Biochemist: How does a small protein grip a surface where greasy methionines, leucines and a phenylalanine lie among charged side chains and exposed backbone? That is the problem posed by YukD, a protein of the WXG100 secretion system (Wss) from Butyrivibrio.

The target sequence, possibly one domain of the protein, is: MILVDLQVVSLDRHYQFSLDESKTVFELITEIKDILCQKEQCEMMGDDDDLMLCSVSQNRILEKGKTLSQQGVRSAERLLLF

The starting 63-residue minibinder is: MKYKFYTKIKGNRLKIKRKIEDEDGEEEEEVLLEIDIDDESSSSSETGKLIRRLLRQFIEEKQ

Folding the sequences together gives this model.
């Protein structure tokens, strides 16, 4: 588990998440979406393939088929979901 | 009230919209962000500039 600051563009908010760095980015996007929708009482519609998880420090969109660990994401990182 | 958020990437454009449906079933729609990857002026905020840069890089890698 790593602790990250997640900026969610559609909600215009920052969240602190504890993420399992051994899960693929695809799995994490699904979990984040579910948690945020419950927390904010909203729905995120559209195709999950259009949501992108990015590392701000690495300045890149993370590959969905790889884990955070495989992509060098560490605790205290700033992530962006758009 | 319940918000529905839509993210759509089509060609070189990203659009994020918010729809709100009240208790009577009436919907209002607001475009929160619209970025044209080829137009630097389409992104005036620091977040928008970051997103435009990330998307441009991502799309170029796929071409």
């Amino acid at each position: 588990m790593i602790l990250v600051d997640l900026q969610v563009v559609s909600l215009d908010r920052h969240y602190q998440f504890s993420l399992d760095e051994s899960k693929t980015v695809f799995e994490l996007i699904t979990e984040i979406k579910d948690i945020l929708c419950q927390k904010e009482q909203c729905e995120m519609m559209g195709d999950d393939d259009d949501l992108m998880l990015c590392s701000v420090s690495q300045n890149r969109i993370l590959e969905k088929g790889k884990t955070l660990s495989q992509q060098g994401v560490r605790s205290a990182e700033r992530l962006l979901l758009f | 009230m319940k918000y529905k958020f839509y993210t759509k990437i089509k060609g070189n454009r990203l659009k994020i919209k918010r729809k709100i449906e009240d208790e009577d079933g009436e919907e209002e729609e607001e475009v929160l962000l619209e970025i044209d990857i080829d137009d630097e002026s389409s992104s005036s905020s620091e977040t928008g500039k970051l997103i435009r840069r990330l998307l441009r890089q991502f799309i170029e890698e796929k071409q």

Structural biologist: All the structures and binding changes here are computed predictions, not measurements. The binder's first strand pairs with the target loop around Glu43 and Met45, while its helix lies across the target's strands. Each mutant is built on the incumbent, the best design so far, and compared with it.

Biochemist: What does F5Y do, in the binder's first strand?

Structural biologist: It outperforms the start in silico and becomes the incumbent. Like phenylalanine, Tyr5 rests against the target's Ser10, Leu11 and Cys42, with backbone hydrogen bonds to Glu43 and Met45. Binder Lys2 trades the target's Glu43 for Gln41, and binder Thr7 reaches its Leu51. The new hydroxyl has no evident partner, so the reason is unclear.

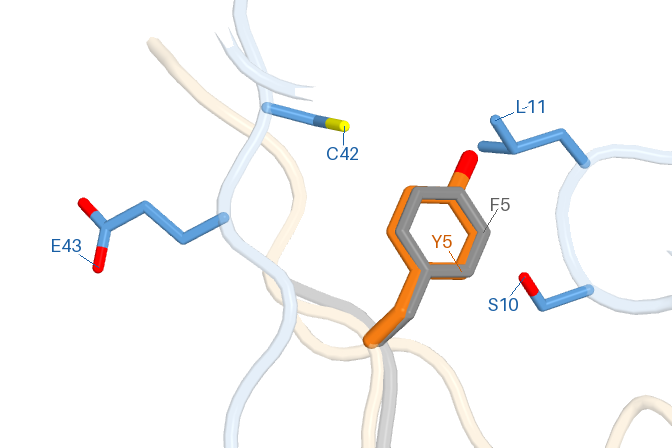
F5Y beside target Ser10, Leu11, Cys42 and Glu43, with the old side chain gray, the new one orange and target residues blue. Throughout, dashed lines are the polar contacts of just the one model drawn; the text follows the consensus of the predictions, so the two can differ.

Biochemist: And L55A, in the helix?

Structural biologist: That underperforms in silico and is dropped. Leu55 leans on the target's Phe82, which alanine scarcely reaches, so the loss of hydrophobic cover is a likely cause. Several first-strand contacts with target Asp50 and Leu51 also disappear.

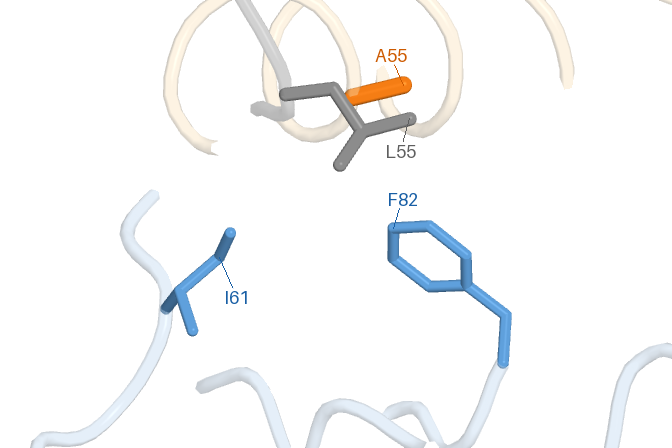
L55A with target Ile61 and Phe82.

Biochemist: What about K4F, I9F, E34Y and F58W together?

Structural biologist: This mutant outperforms the incumbent in silico, and all four mutations carry forward. Phe4 keeps lysine's contacts with target Glu43 and Met45. Phe9 stays on target Met52 but leaves Asp50, Trp58 still covers target Met52 and Ile61, and position 34 remains off the interface. Broad rings may suit the flexible methionines, though no single mutation can take the credit.

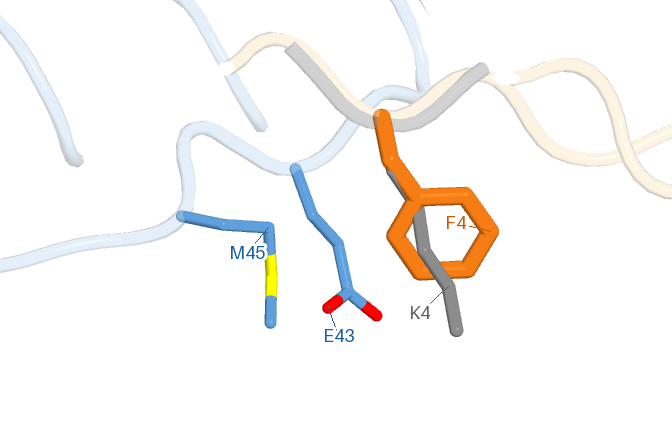
K4F with target Glu43 and Met45.

Biochemist: How does T7N fare?

Structural biologist: It underperforms badly in silico. Binder Thr7 sits against target Leu51, whereas asparagine touches Asp50 and hydrogen-bonds to the target backbone at Asp50 and Phe82. The salt bridge from binder Lys8 to Asp50 also goes. Perhaps the new bonds cannot repay the cost of stripping water from an amide, or of losing threonine's strand-friendly branching.

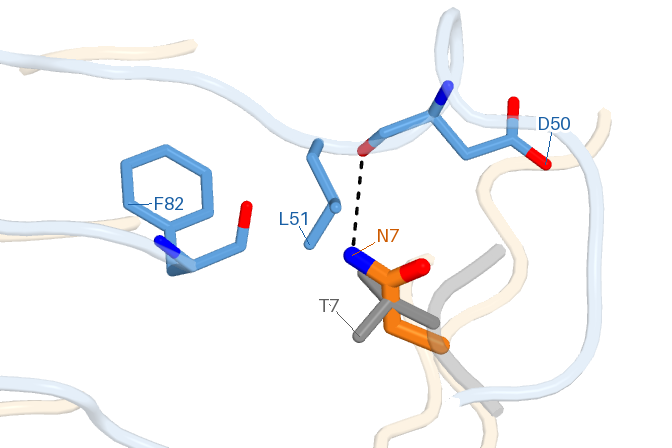
T7N with target Asp50, Leu51 and Phe82.

Biochemist: Suppose we combine F4H, F9M, I51Y and W58F.

Structural biologist: In silico, that underperforms by a wide margin. His4 hydrogen-bonds to target Glu43 but leaves Met45, and Met9 only grazes target Met52. Tyr51 bonds to target Gln7 while giving up Phe82, and Phe58 keeps tryptophan's partners. Nonpolar packing seems to be traded for polar contacts, but the blame is not separable.

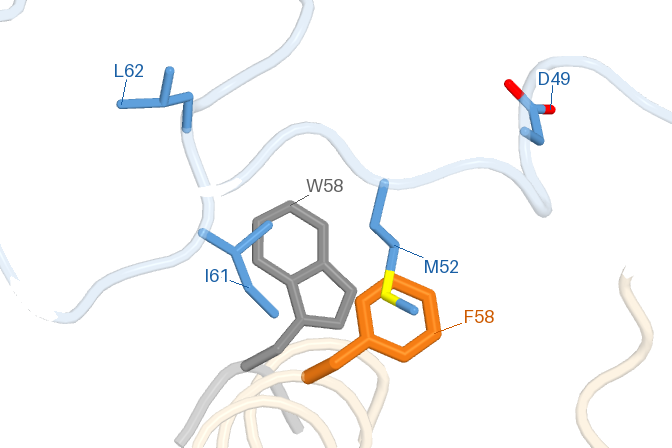
W58F with target Asp49, Met52, Ile61 and Leu62.

Biochemist: And Y3T, early in the first strand?

Structural biologist: It ties with the incumbent in silico and is not kept. Either residue bonds to target Glu43 through its backbone, which may be why the ring is dispensable. Binder Lys8 loses its salt bridge at no apparent cost.

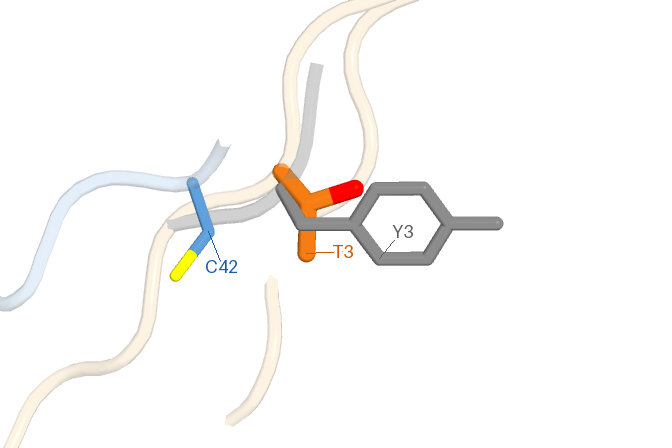
Y3T with target Cys42.

Biochemist: What if Y3T comes with K2R, Y6R and T7D?

Structural biologist: The combination underperforms severely in silico. Arg2 and Thr3 merely brush the target loop, Arg6 and Asp7 find no steady partner, and binder Tyr5 slips off target Ser10 and Leu11. The strand seems to loosen. A carboxylate near the target's Leu51 and acidic Asp50 is one suspect, though it is not isolated.

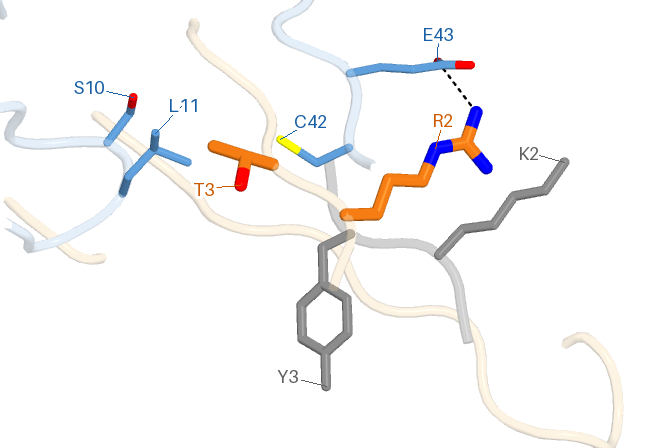
Y3T and K2R with target Ser10, Leu11, Cys42 and Glu43, the old binder overlaid on the new pose.

Biochemist: Back in the helix, what does L50S do?

Structural biologist: It underperforms in silico. Binder Leu50 nestles against target Leu80, and serine makes no lasting contact. Nothing else shifts, suggesting that this nonpolar pairing itself matters.

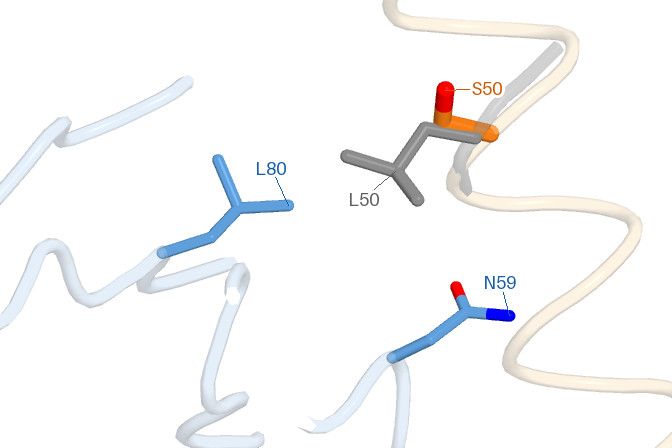
L50S with target Asn59 and Leu80.

Biochemist: And K8R, F9Y, L50R and R53N as a group?

Structural biologist: They underperform heavily in silico. Arg8 loses the salt bridge to target Asp50, Tyr9 leaves target Met52, and Arg50 hardly meets target Leu80. Asn53 lacks arginine's hydrogen bond to target Asn59. Several supports go at once, so I cannot single one out.

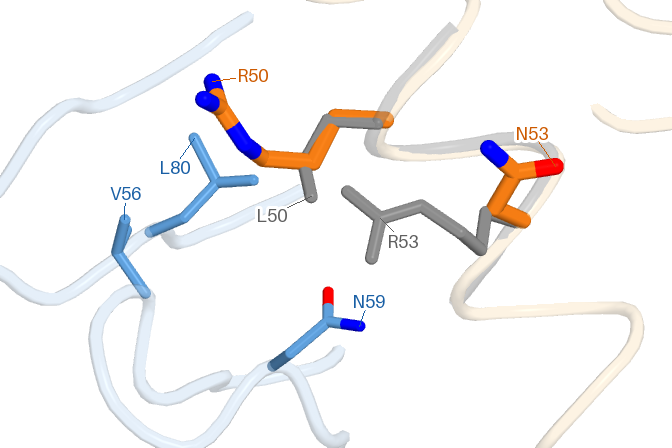
L50R and R53N with target Val56, Asn59 and Leu80.

Biochemist: What happens with the reversion Y5F?

Structural biologist: The mutant underperforms markedly in silico. Phenylalanine keeps the same packing on target Ser10, Leu11 and Cys42 and the same backbone bonds. Tyrosine is thus preferred in two backgrounds, for reasons the contacts do not reveal.

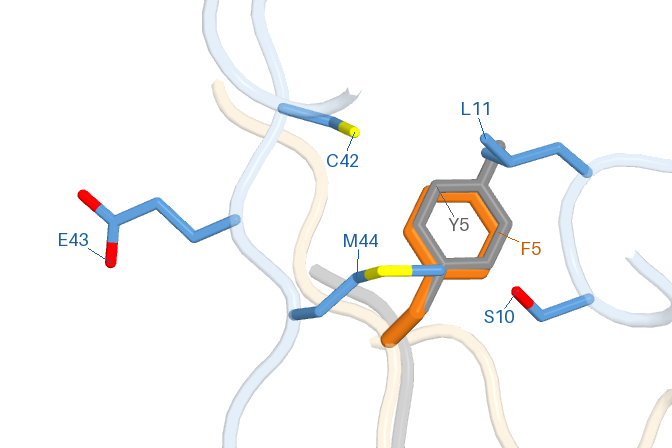
Y5F with target Ser10, Leu11, Cys42, Glu43 and Met44.

Biochemist: How about Y5L, Y6F, L33M and Q57R?

Structural biologist: That set underperforms in silico. Leu5 keeps tyrosine's partners and adds target Met44, while Phe6 stays on Met45. Met33 settles on target Val9, and Arg57 extends glutamine's contact with target Asn59 to Gln58 and Arg60. Added contacts are evidently no guarantee, and losing Tyr5 may outweigh them.

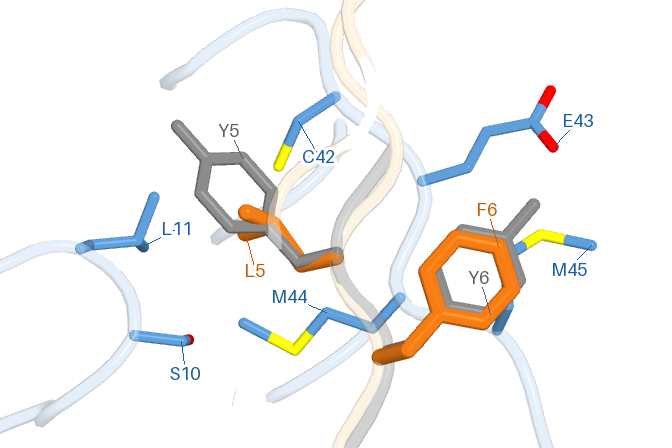
Y5L and Y6F with target Ser10, Leu11 and Cys42 through Met45.

Biochemist: What does L54K do, midway along the helix?

Structural biologist: It underperforms drastically in silico. Binder Leu54 fits among target Cys54, Asn59, Arg60 and Ile61. Lysine keeps Cys54 and hydrogen-bonds to Asn59 but loses the other two, and binder Leu50 comes off target Leu80. A positive charge probably sits poorly in this partly greasy spot beside an arginine.

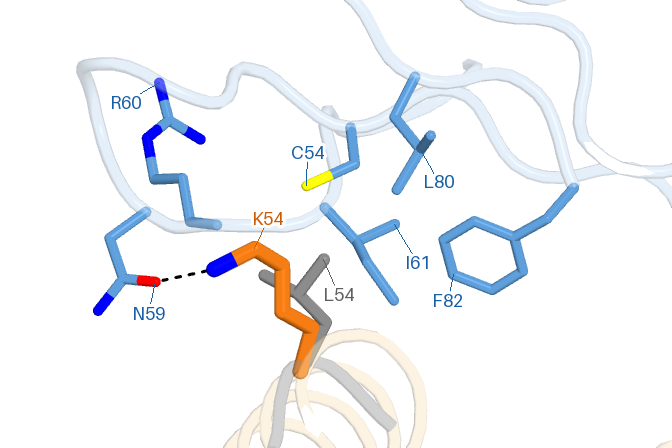
L54K with target Cys54, Asn59, Arg60, Ile61, Leu80 and Phe82.

Biochemist: And K8P, in the first strand?

Structural biologist: In silico it underperforms by a long way. Proline touches target Asp50 without a salt bridge, but Y3T loses that bridge harmlessly. More telling, binder Lys2 replaces Tyr3 in the backbone bond to target Glu43, and binder Phe4 leaves Glu43 and Met45. Proline, rigid and lacking an amide hydrogen, appears to push the strand out of register.

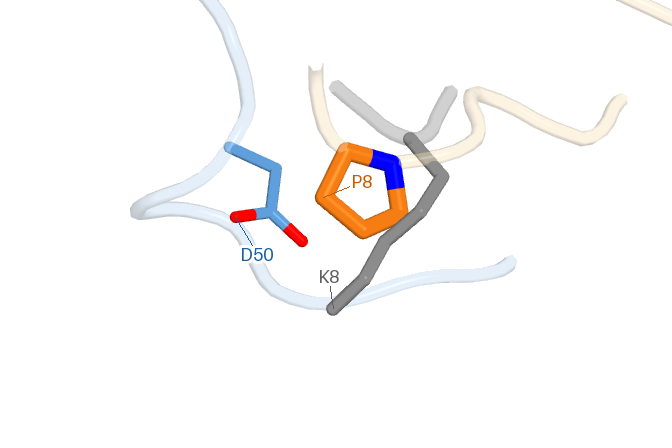
K8P with target Asp50.

Biochemist: What comes of Y3T, F4Y, F9L and I35V?

Structural biologist: Together they underperform in silico. Thr3 and Tyr4 preserve their contacts with the target loop, and position 35 stays clear of the target. Leu9 no longer holds target Met52, the most visible loss and a plausible, unproven cause.

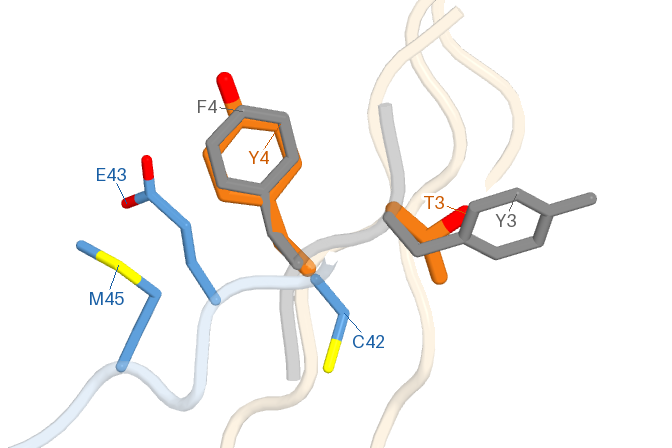
F4Y and Y3T with target Cys42, Glu43 and Met45.

Biochemist: And Y6F by itself?

Structural biologist: It performs on a par with the incumbent in silico, so tyrosine stays. Both rings lie on target Met45, suggesting the hydroxyl adds little. The salt bridge from binder Lys8 again vanishes without penalty.

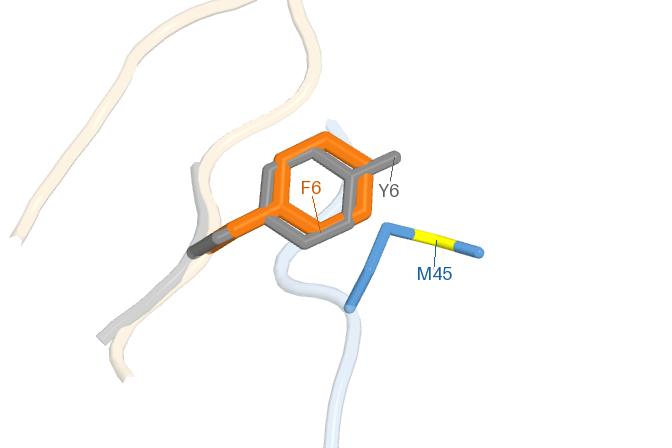
Y6F with target Met45.

Biochemist: What about K8R, L14M, L54K and Q57F?

Structural biologist: This mutant underperforms sharply in silico. Its pose is too uncertain to describe new contacts. The replaced residues touch target Asp50, Phe82 and the patch around Asn59, and L54K is already very damaging alone, so the others cannot be judged.

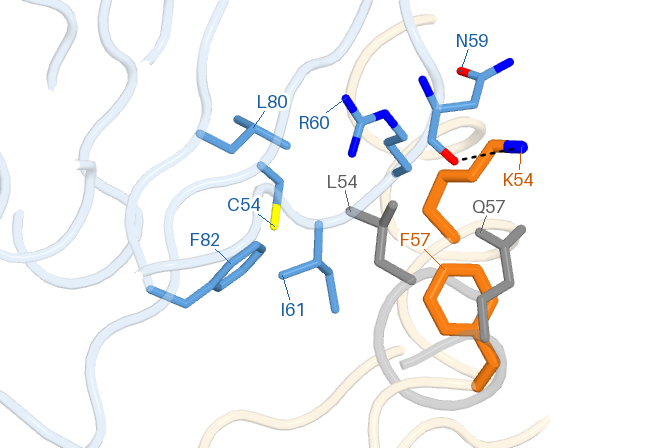
L54K and Q57F with target Cys54, Asn59, Arg60, Ile61, Leu80 and Phe82.

Biochemist: How does Y6R do alone?

Structural biologist: It outperforms the incumbent in silico and takes its place. Arginine lies on target Met45 as tyrosine does, presumably using its long aliphatic stem. Binder Thr7 moves from target Leu51 to Phe82, and the Lys8 salt bridge goes. The positive charge may suit this acidic target, though Arg6 forms no salt bridge. Its earlier poor showing probably reflects the accompanying mutations.

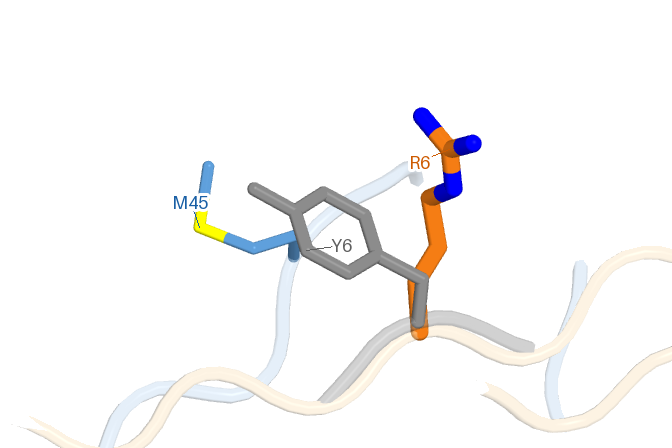
Y6R with target Met45.

Biochemist: And F4M, F9Q, L14F and L33F?

Structural biologist: They underperform the new incumbent greatly in silico. Met4 just skims target Met45, Gln9 leaves target Met52, and Phe14 loses leucine's contact with target Phe82, although Phe33 gains target Val9. Binder Tyr5 loses target Leu11, Cys42 and its backbone bond to Glu43, so the strand again seems displaced.

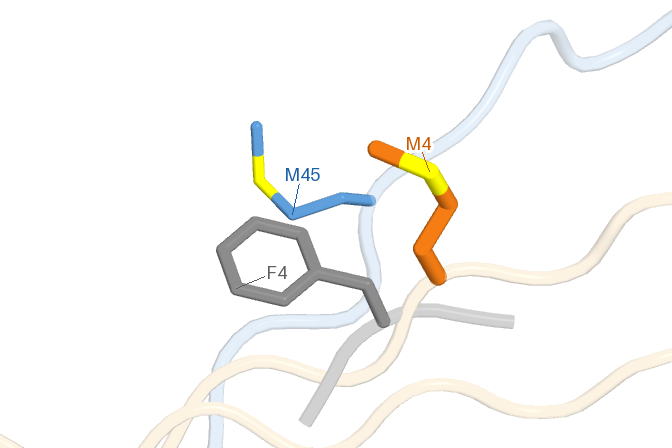
F4M with target Met45, the old binder overlaid on the new pose.

Biochemist: Which design comes out best overall?

Structural biologist: The one carrying K4F, F5Y, Y6R, I9F, E34Y and F58W. It far outperforms the start in silico, with a confidently predicted interface.

Its sequence is: MKYFYRTKFKGNRLKIKRKIEDEDGEEEEEVLLYIDIDDESSSSSETGKLIRRLLRQWIEEKQ

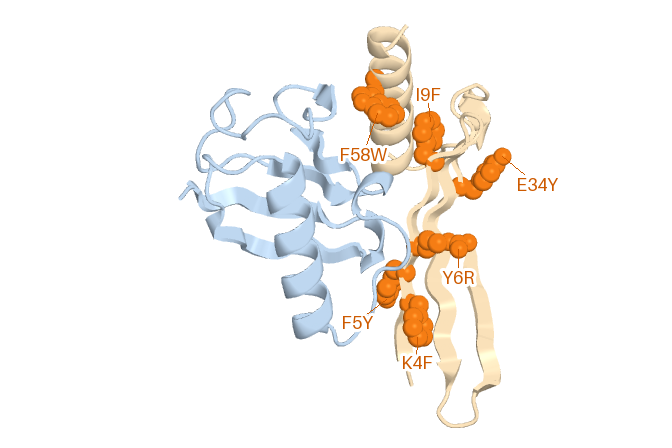
The whole final complex, with the target pale blue, the binder pale orange and side chains that differ from the start as orange spheres.

Biochemist: So what does this target want from a binder?

Structural biologist: The predictions favor a strand held in register with the target's Glu43 and Met45 backbone through binder positions 3 and 5. They favor tyrosine at 5, threonine at 7 and arginine at 6, while position 3 tolerates threonine. Aromatics at binder positions 4, 9 and 58 cover target Met45 and Met52, though they are supported only as a group.

On the helix, the predictions favor leucines at 50, 54 and 55, facing target Leu80, Ile61 and Phe82. Binder Leu14, Ile16 and Ile51 complete the packing, with hydrogen bonds to target Gln7 and Asn59 alongside. The salt bridge to target Asp50 looks expendable. The changes to avoid are proline within the pairing strand, small or charged replacements for those helix leucines, and new hydrogen bonds bought at the price of nonpolar packing.